# Designing a minibinder for a Halomonas UmuC domain protein

The target is a UmuC domain-containing protein from Halomonas, possibly just one domain of it. Its binding site spans helices, a strand and loops, mixing nonpolar and charged side chains.

Target sequence: MIGHCDCNNFYVSCFRVFMPELVGRPVGVLSSGDGCIVARSNELKAMGVANGTPVFQLPHEVRRKTVLLSSAYPLFGECARRVVATMRAFSGPVEPYSIDEQFVDFSGLSLEAMQAHSLELRQQVQRCTGIPVSIGVAPSRTLALSVETQT

Starting binder, 92 residues: MSESALKESKKKLDKLEEELDQLEEKVNKNSSSLTPEEADELLQQAFSILVKIIEVELFTEVFGVPIDEDIMKIIRRLIRRARKIIKKLDSQ

A model of the two together, with the target as the first chain:
């Protein structure tokens, strides 16, 4: 059995790890080149802003209230490293799939043990790194990508 | 490599300190007269400076090993100052 870990709203979560003052604020993360929103906090989503929106198209009141941050890849990389390190310490071998997705081997666990371990792994990652994650469990990588525990 | 990284970090921190000094002056000078729009703009500037300081911190930790005691003291001080400005703007 394979666990698939997906970091929830990774870019915004990364900034909030280093800047807790961003919790509860509308946050938009901009692409490095074109000034378009590539990630949005739930608060910004609730204001009706879609990913891909150029900053100049934001309504004045939305733009004024939103903290806009450029992509900060060294910061994102550090958070990804912390997530992987925590998962390895708690669950053994971890395969990084992308900056915000990993695979974990749950071989040798019963179904009940996998469910309990996945819950504790999710809690440990968030506690140790500040990054909320979802974990899906399946017999293959393809099925694990389509099955996730929402947080 | 370590010496070059340390010199680069010090240069960036000096510039960021100047930016933070200017921001702090604007906040203190206008603290009772800021419009909501002005306060939001200053808040945006404070977060932008804080991100840059954090990026210098991460760079220093990767490339500035082992000499980082004085640099780390400066970094912690600038982060504290930026966070105080953010808190001050939030209380208005």
């Amino acid at each position: 059995m394979i666990g698939h870990c997906d970091c929830n709203n990774f870019y915004v979560s990364c900034f909030r790890v280093f800047m807790p003052e961003l919790v509860g604020r509308p946050v938009g993360v901009l692409s490095s080149g074109d000034g378009c929103i590539v990630a949005r906090s739930n608060e910004l989503k609730a204001m009706g802003v879609a990913n891909g929106t150029p900053v100049f198209q934001l309504p004045h009141e939305v733009r004024r209230k939103t903290v806009l941050l450029s992509s900060a890849y060294p910061l994102f990389g550090e958070c990804a490293r912390r997530v992987v390190a925590t998962m390895r310490a708690f669950s053994g071998p971890v395969e990084p799939y992308s900056i915000d997705e990993q695979f974990v081997d749950f071989s040798g666990l019963s179904l009940e043990a996998m469910q309990a371990h996945s819950l504790e792994l999710r809690q440990q990652v968030q506690r140790c790194t500040g990054i909320p994650v979802s974990i899906g469990v399946a017999p293959s990588r393809t099925l694990a990508l389509s099955v996730e525990t929402q947080t | 490599m370590s010496e070059s990284a340390l010199k680069e970090s010090k240069k960036k921190l000096d510039k960021l300190e100047e930016e933070l000094d200017q921001l702090e002056e604007k906040v203190n000078k206008n603290s009772s007269s800021l419009t909501p729009e002005e306060a939001d703009e200053l808040l945006q500037q404070a977060f932008s400076i804080l991100v840059k300081i954090i990026e210098v911190e991460l760079f220093t930790e990767v490339f500035g090993v082992p000499i980082d005691e004085d640099i780390m003291k400066i970094i912690r001080r600038l982060i504290r100052r930026a966070r105080k400005i953010i808190k001050k703007l939030d209380s208005q």

All structures and binding changes here come from computational prediction rather than laboratory measurement.

The binder meets the site with helices 2 and 3. Each variant is made from, and compared with, the best design so far, called the working design. Residues belong to the binder unless marked as the target's.

## Along helix 2

Problem: What do E37L, L43Y and Q44W do in helix 2?

Solution: They are predicted to be severely damaging. Beforehand, E37 rests against target R64, L43 grazes target R25, and Q44 hydrogen-bonds to the backbone of target L68. The variant has no reliable placement, so its contacts are unknown, and it is dropped.

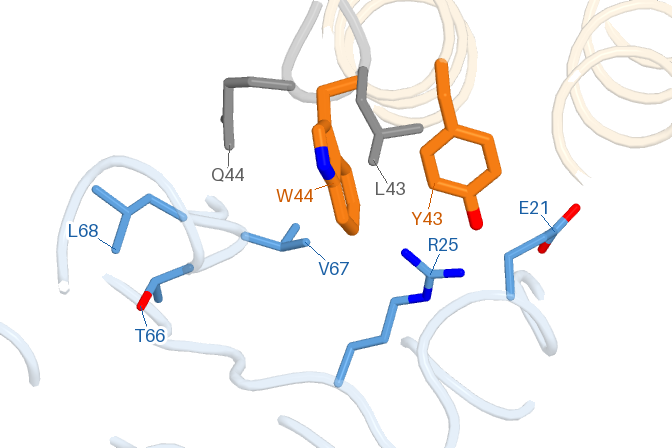
Q44W and L43Y near target E21, R25 and T66 to L68, with old side chains gray, new ones orange and target residues blue. Only one of the repeated predictions is pictured each time, with dashes for its possible hydrogen bonds; some don't hold up in repeat predictions, and the text doesn't count them.

Problem: How do P36E, S48V, V51A and E55T fare on the same helix?

Solution: This set is predicted to be advantageous and becomes the working design. A51 keeps valine's contacts with target F15 and M19, while T55 settles against target A72 and P74, which glutamate only brushed. A short, uncharged side chain plausibly suits that nonpolar patch.

E36 adds a light touch on target K65, V48 now skims target L68 and L69, and the unchanged E37 gains a hydrogen bond to target H60. No single mutation can take the credit.

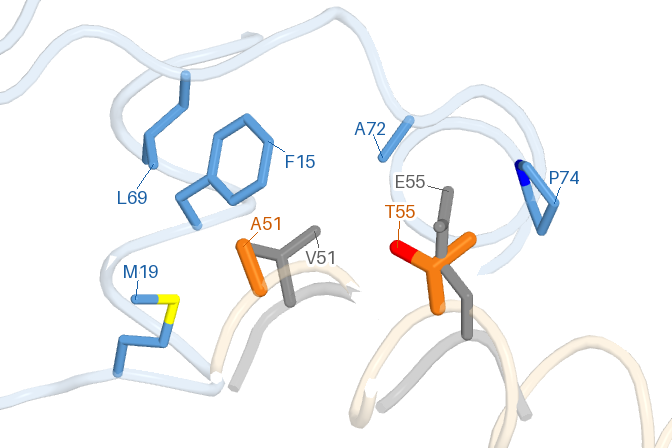
V51A and E55T beside target F15, M19, L69, A72 and P74.

Problem: What follows from E36D, D40E and Q44Y, with D90P in helix 3?

Solution: The prediction is heavily damaging, and the working design stands. D40 and D90 normally form salt bridges with target R64 and R25 respectively, while Q44 contacts target V67 and L68. No convincing complex emerges. Tyrosine may disrupt the backbone hydrogen bond, or proline may distort helix 3.

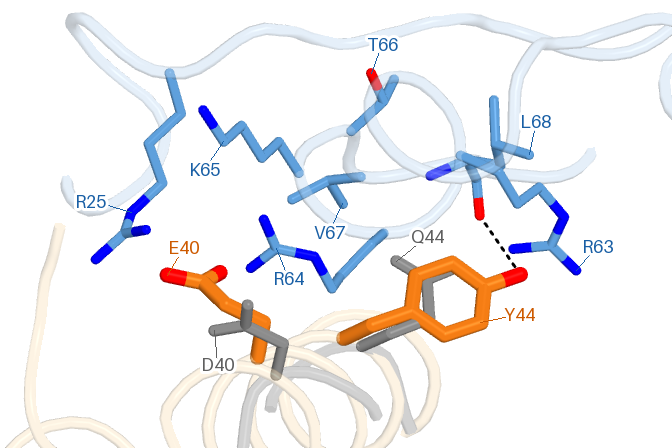
Q44Y and D40E with target R25 and R63 to L68.

## The periphery and the central patch

Problem: What happens with V62Q in helix 2, plus I79Q and R80A in helix 3?

Solution: Together they are predicted to be advantageous, and all are carried forward. Position 62 only grazes target R81 before and after, and positions 79 and 80 make no lasting contact. The distant E36 gains a salt bridge with target R64, but the mutated residues' own contacts do not explain the improvement.

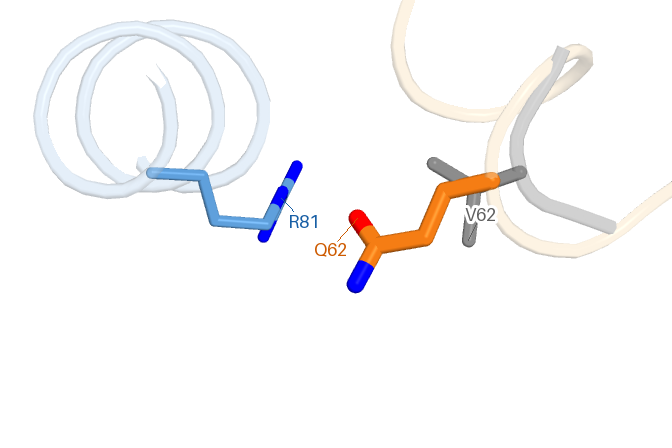
V62Q beside target R81.

Problem: Do Q22K in helix 1 and the loop mutations V65A and D68S matter?

Solution: They are predicted to be tolerated, without a gain, and are not kept. Neither the old nor the new side chains steadily touch the target.

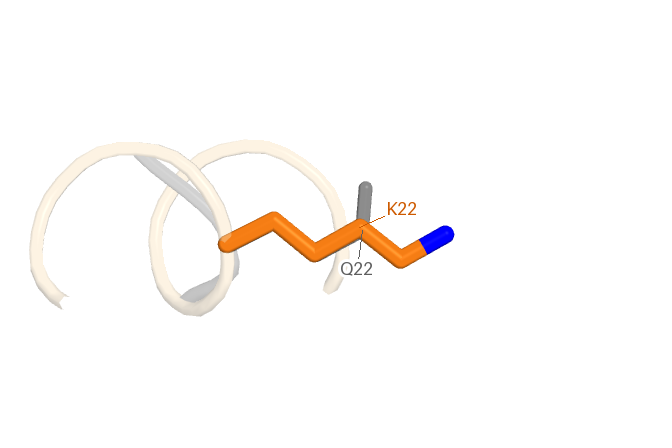
Q22K, with no target residue close enough to draw.

Problem: What is the effect of E36Q, A51Y and T55F in helix 2, with R83K in helix 3?

Solution: A strongly damaging effect is predicted, so the variant is set aside. Y51 still meets target F15 and M19 and also reaches target L69 and A72. However, F55 keeps target P74 while losing target A72, and F47 loses target M19. The large rings may crowd a closely fitting patch.

Q36 loses the salt bridge to target R64. K83 stays against target E21 but gives up arginine's salt bridge there and its hydrogen bond to the backbone of target F18.

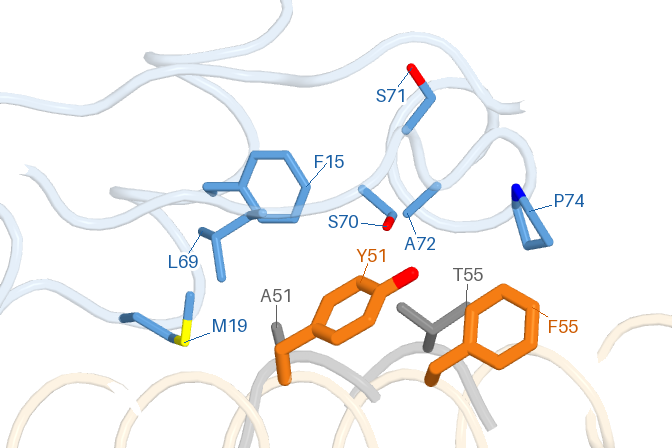
A51Y and T55F among target F15, M19, L69, A72 and P74.

Problem: How does the design respond to K10E and K12T in helix 1, plus E61Q in helix 2?

Solution: The mutations are predicted to be tolerated, and the working design stays. None of these positions engages the target before or after. E36 loses its salt bridge with target R64, suggesting that this link is dispensable.

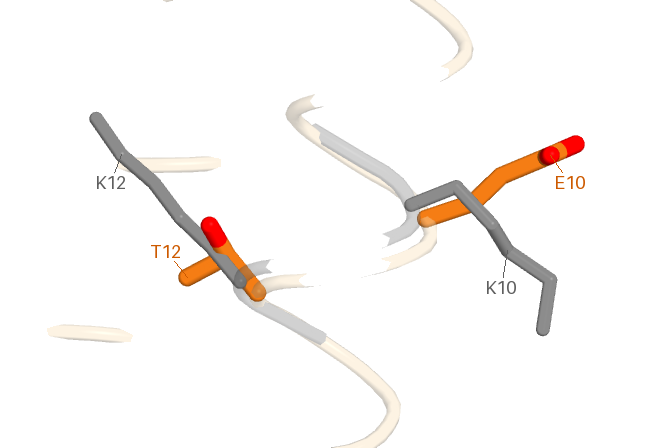
K10E and K12T, with no target residue in drawing range.

Problem: What about S2L in helix 1, L34M in a loop and K52N in helix 2?

Solution: The predicted effect is neutral, and they are not adopted. All three positions lack steady target contacts in both designs.

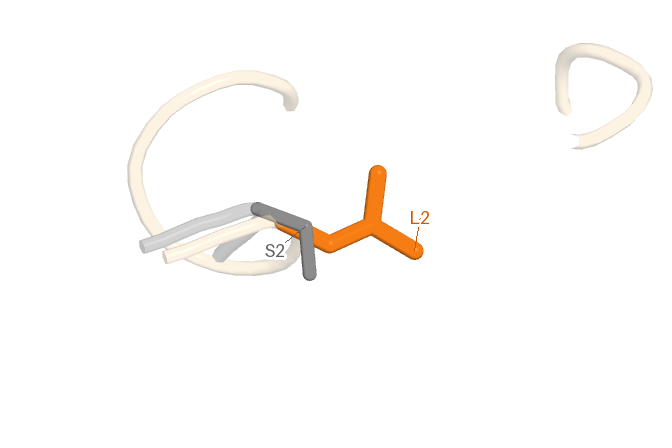
S2L, with no target residue near enough to show.

## The polar rim

Problem: What comes of E36D and I53T in helix 2, with Q79E in helix 3?

Solution: This combination is predicted to be tolerated but is not retained. The shorter D36 merely brushes target R64, again suggesting that glutamate's salt bridge adds little. Positions 53 and 79 remain off the interface.

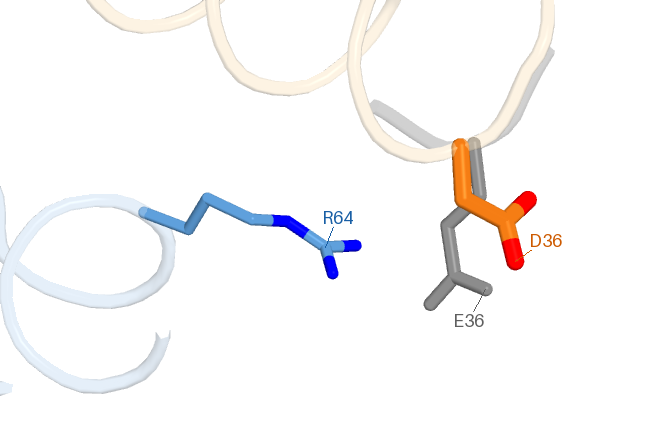
E36D next to target R64.

Problem: Where do E36D, F59W, Q62R and R83K leave the design?

Solution: They are predicted to be tolerated, leaving the working design in place. W59 lies against target P74 as phenylalanine did, and R62 presses against target R81 despite their like charges. D36 loses its salt bridge, and K83 loses arginine's polar bonds to target F18 and E21.

Since the losses at 36 and 83 are absorbed here, the rings at 51 and 55 become the likelier culprits in the earlier R83K variant.

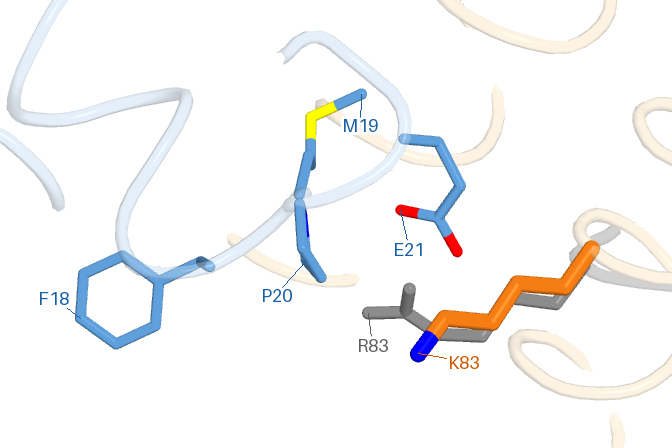
R83K beside target F18, M19, P20 and E21.

Problem: How do E37H, Q44V, I54V and D90S turn out?

Solution: They are predicted to be very damaging and are discarded. No dependable binding arrangement remains. Valine cannot reproduce a side-chain hydrogen bond to target L68, and serine cannot form a salt bridge with target R25. The contacts of E37 with target H60 and of I54 with target F18 and M19 are also at stake, so the cause is unresolved.

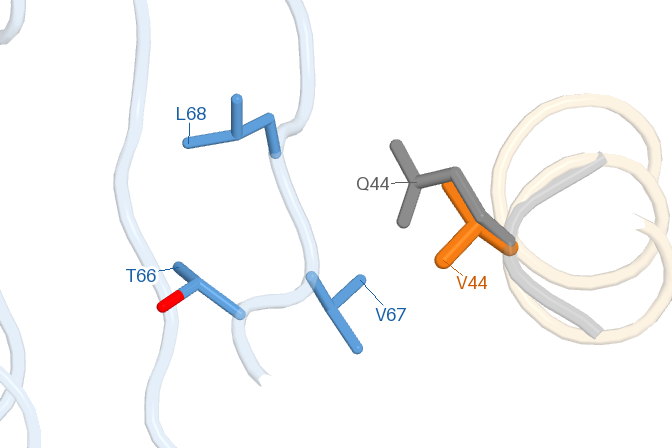
Q44V laid onto the earlier design's pose, near target T66, V67 and L68.

Problem: What do E37N, L58R and Q62E do alongside I86Y in helix 3?

Solution: The predicted result is severely damaging, and none is kept. In the working design, L58 nestles against target F18, L75 and E78, and I86 against target E21. The variant cannot be placed with confidence. Arginine may suit the partly nonpolar surroundings of position 58 poorly, despite the nearby glutamate.

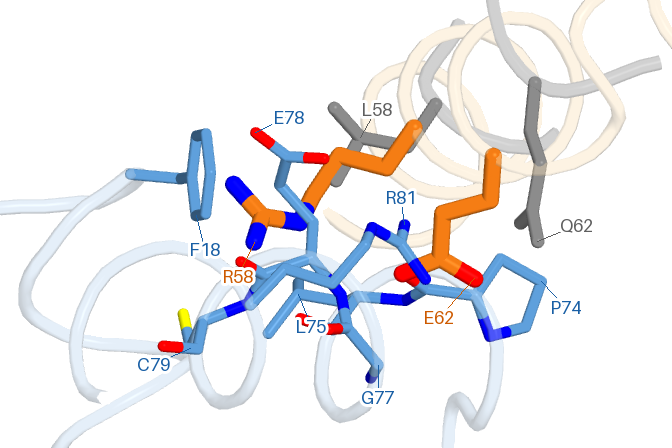
L58R and Q62E overlaid on the earlier pose, with target F18, L75, E78 and R81.

Problem: What if I86Y comes with E36P and R83T instead?

Solution: This too is predicted to be highly damaging and is dropped. Its bound position is uncertain. The starting binder accommodates P36, so suspicion falls on helix 3: threonine is probably too short to reach target E21 as arginine and lysine do, and tyrosine may crowd that residue.

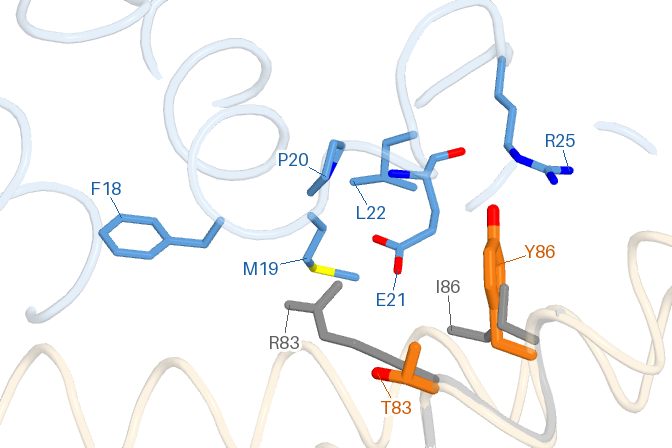
R83T and I86Y placed on the earlier pose, beside target F18 to L22 and R25.

## The surface around target M19

Problem: How do L43V, V48I, I54R and R83M fare?

Solution: Prediction marks them as strongly damaging, so the working design stays. L43 and V48 touch the target only lightly, whereas I54 sits on target F18 and M19. No trustworthy complex results, possibly because R54 brings charge onto that nonpolar surface while M83 removes the positive charge beside target E21.

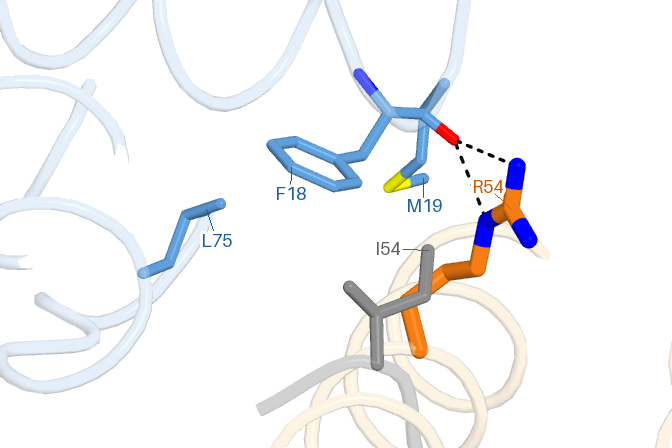
I54R with target F18, M19 and L75.

Problem: What results from E37Q, D40N, L43Q and A51R in helix 2?

Solution: They are predicted to be very damaging and are not carried forward. The variant finds no well-defined placement. Neutralizing E37 and D40 removes negative charge beside target R64, and arginine probably fits poorly where alanine meets target F15 and M19.

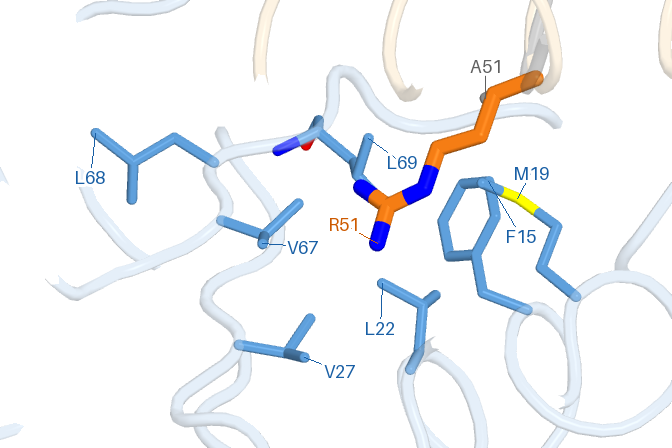
A51R superimposed on the earlier pose, among target F15, M19, L22, V67 and L69.

## What this target wants

The best design carries P36E, S48V, V51A, E55T, V62Q, I79Q and R80A, together predicted to be highly advantageous over the start.

Final binder: MSESALKESKKKLDKLEEELDQLEEKVNKNSSSLTEEEADELLQQAFVILAKIITVELFTEQFGVPIDEDIMKIIRRLQARARKIIKKLDSQ

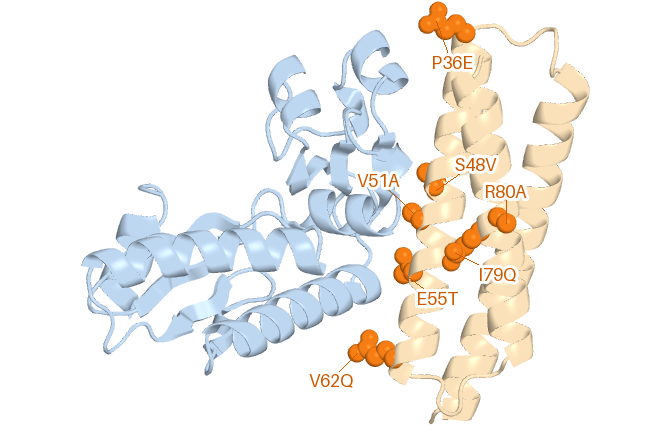
The final complex, with the target pale blue, the binder pale orange and side chains that differ from the start as orange spheres.

The predictions favor a nonpolar face on helix 2, with F47, L50, A51, I54 and L58 covering the patch formed by target F15, F18, M19 and L75. Compact side chains appear to suit positions 51 and 55, while either phenylalanine or tryptophan at 59 can meet target P74.

Around this face, they favor acidic residues at 37 and 40 beside target R64, Q44 for the backbone of target L68, and D90 for target R25. Target E21 is met by I86 and a long, positive side chain at 83. The salt bridge from position 36 appears optional.

The predictions argue against large rings at 51 and 55, arginine at 51, 54 or 58, tyrosine at 86, and replacing E37, D40, Q44 or D90. Because every variant combines mutations, these preferences for individual positions remain inferences.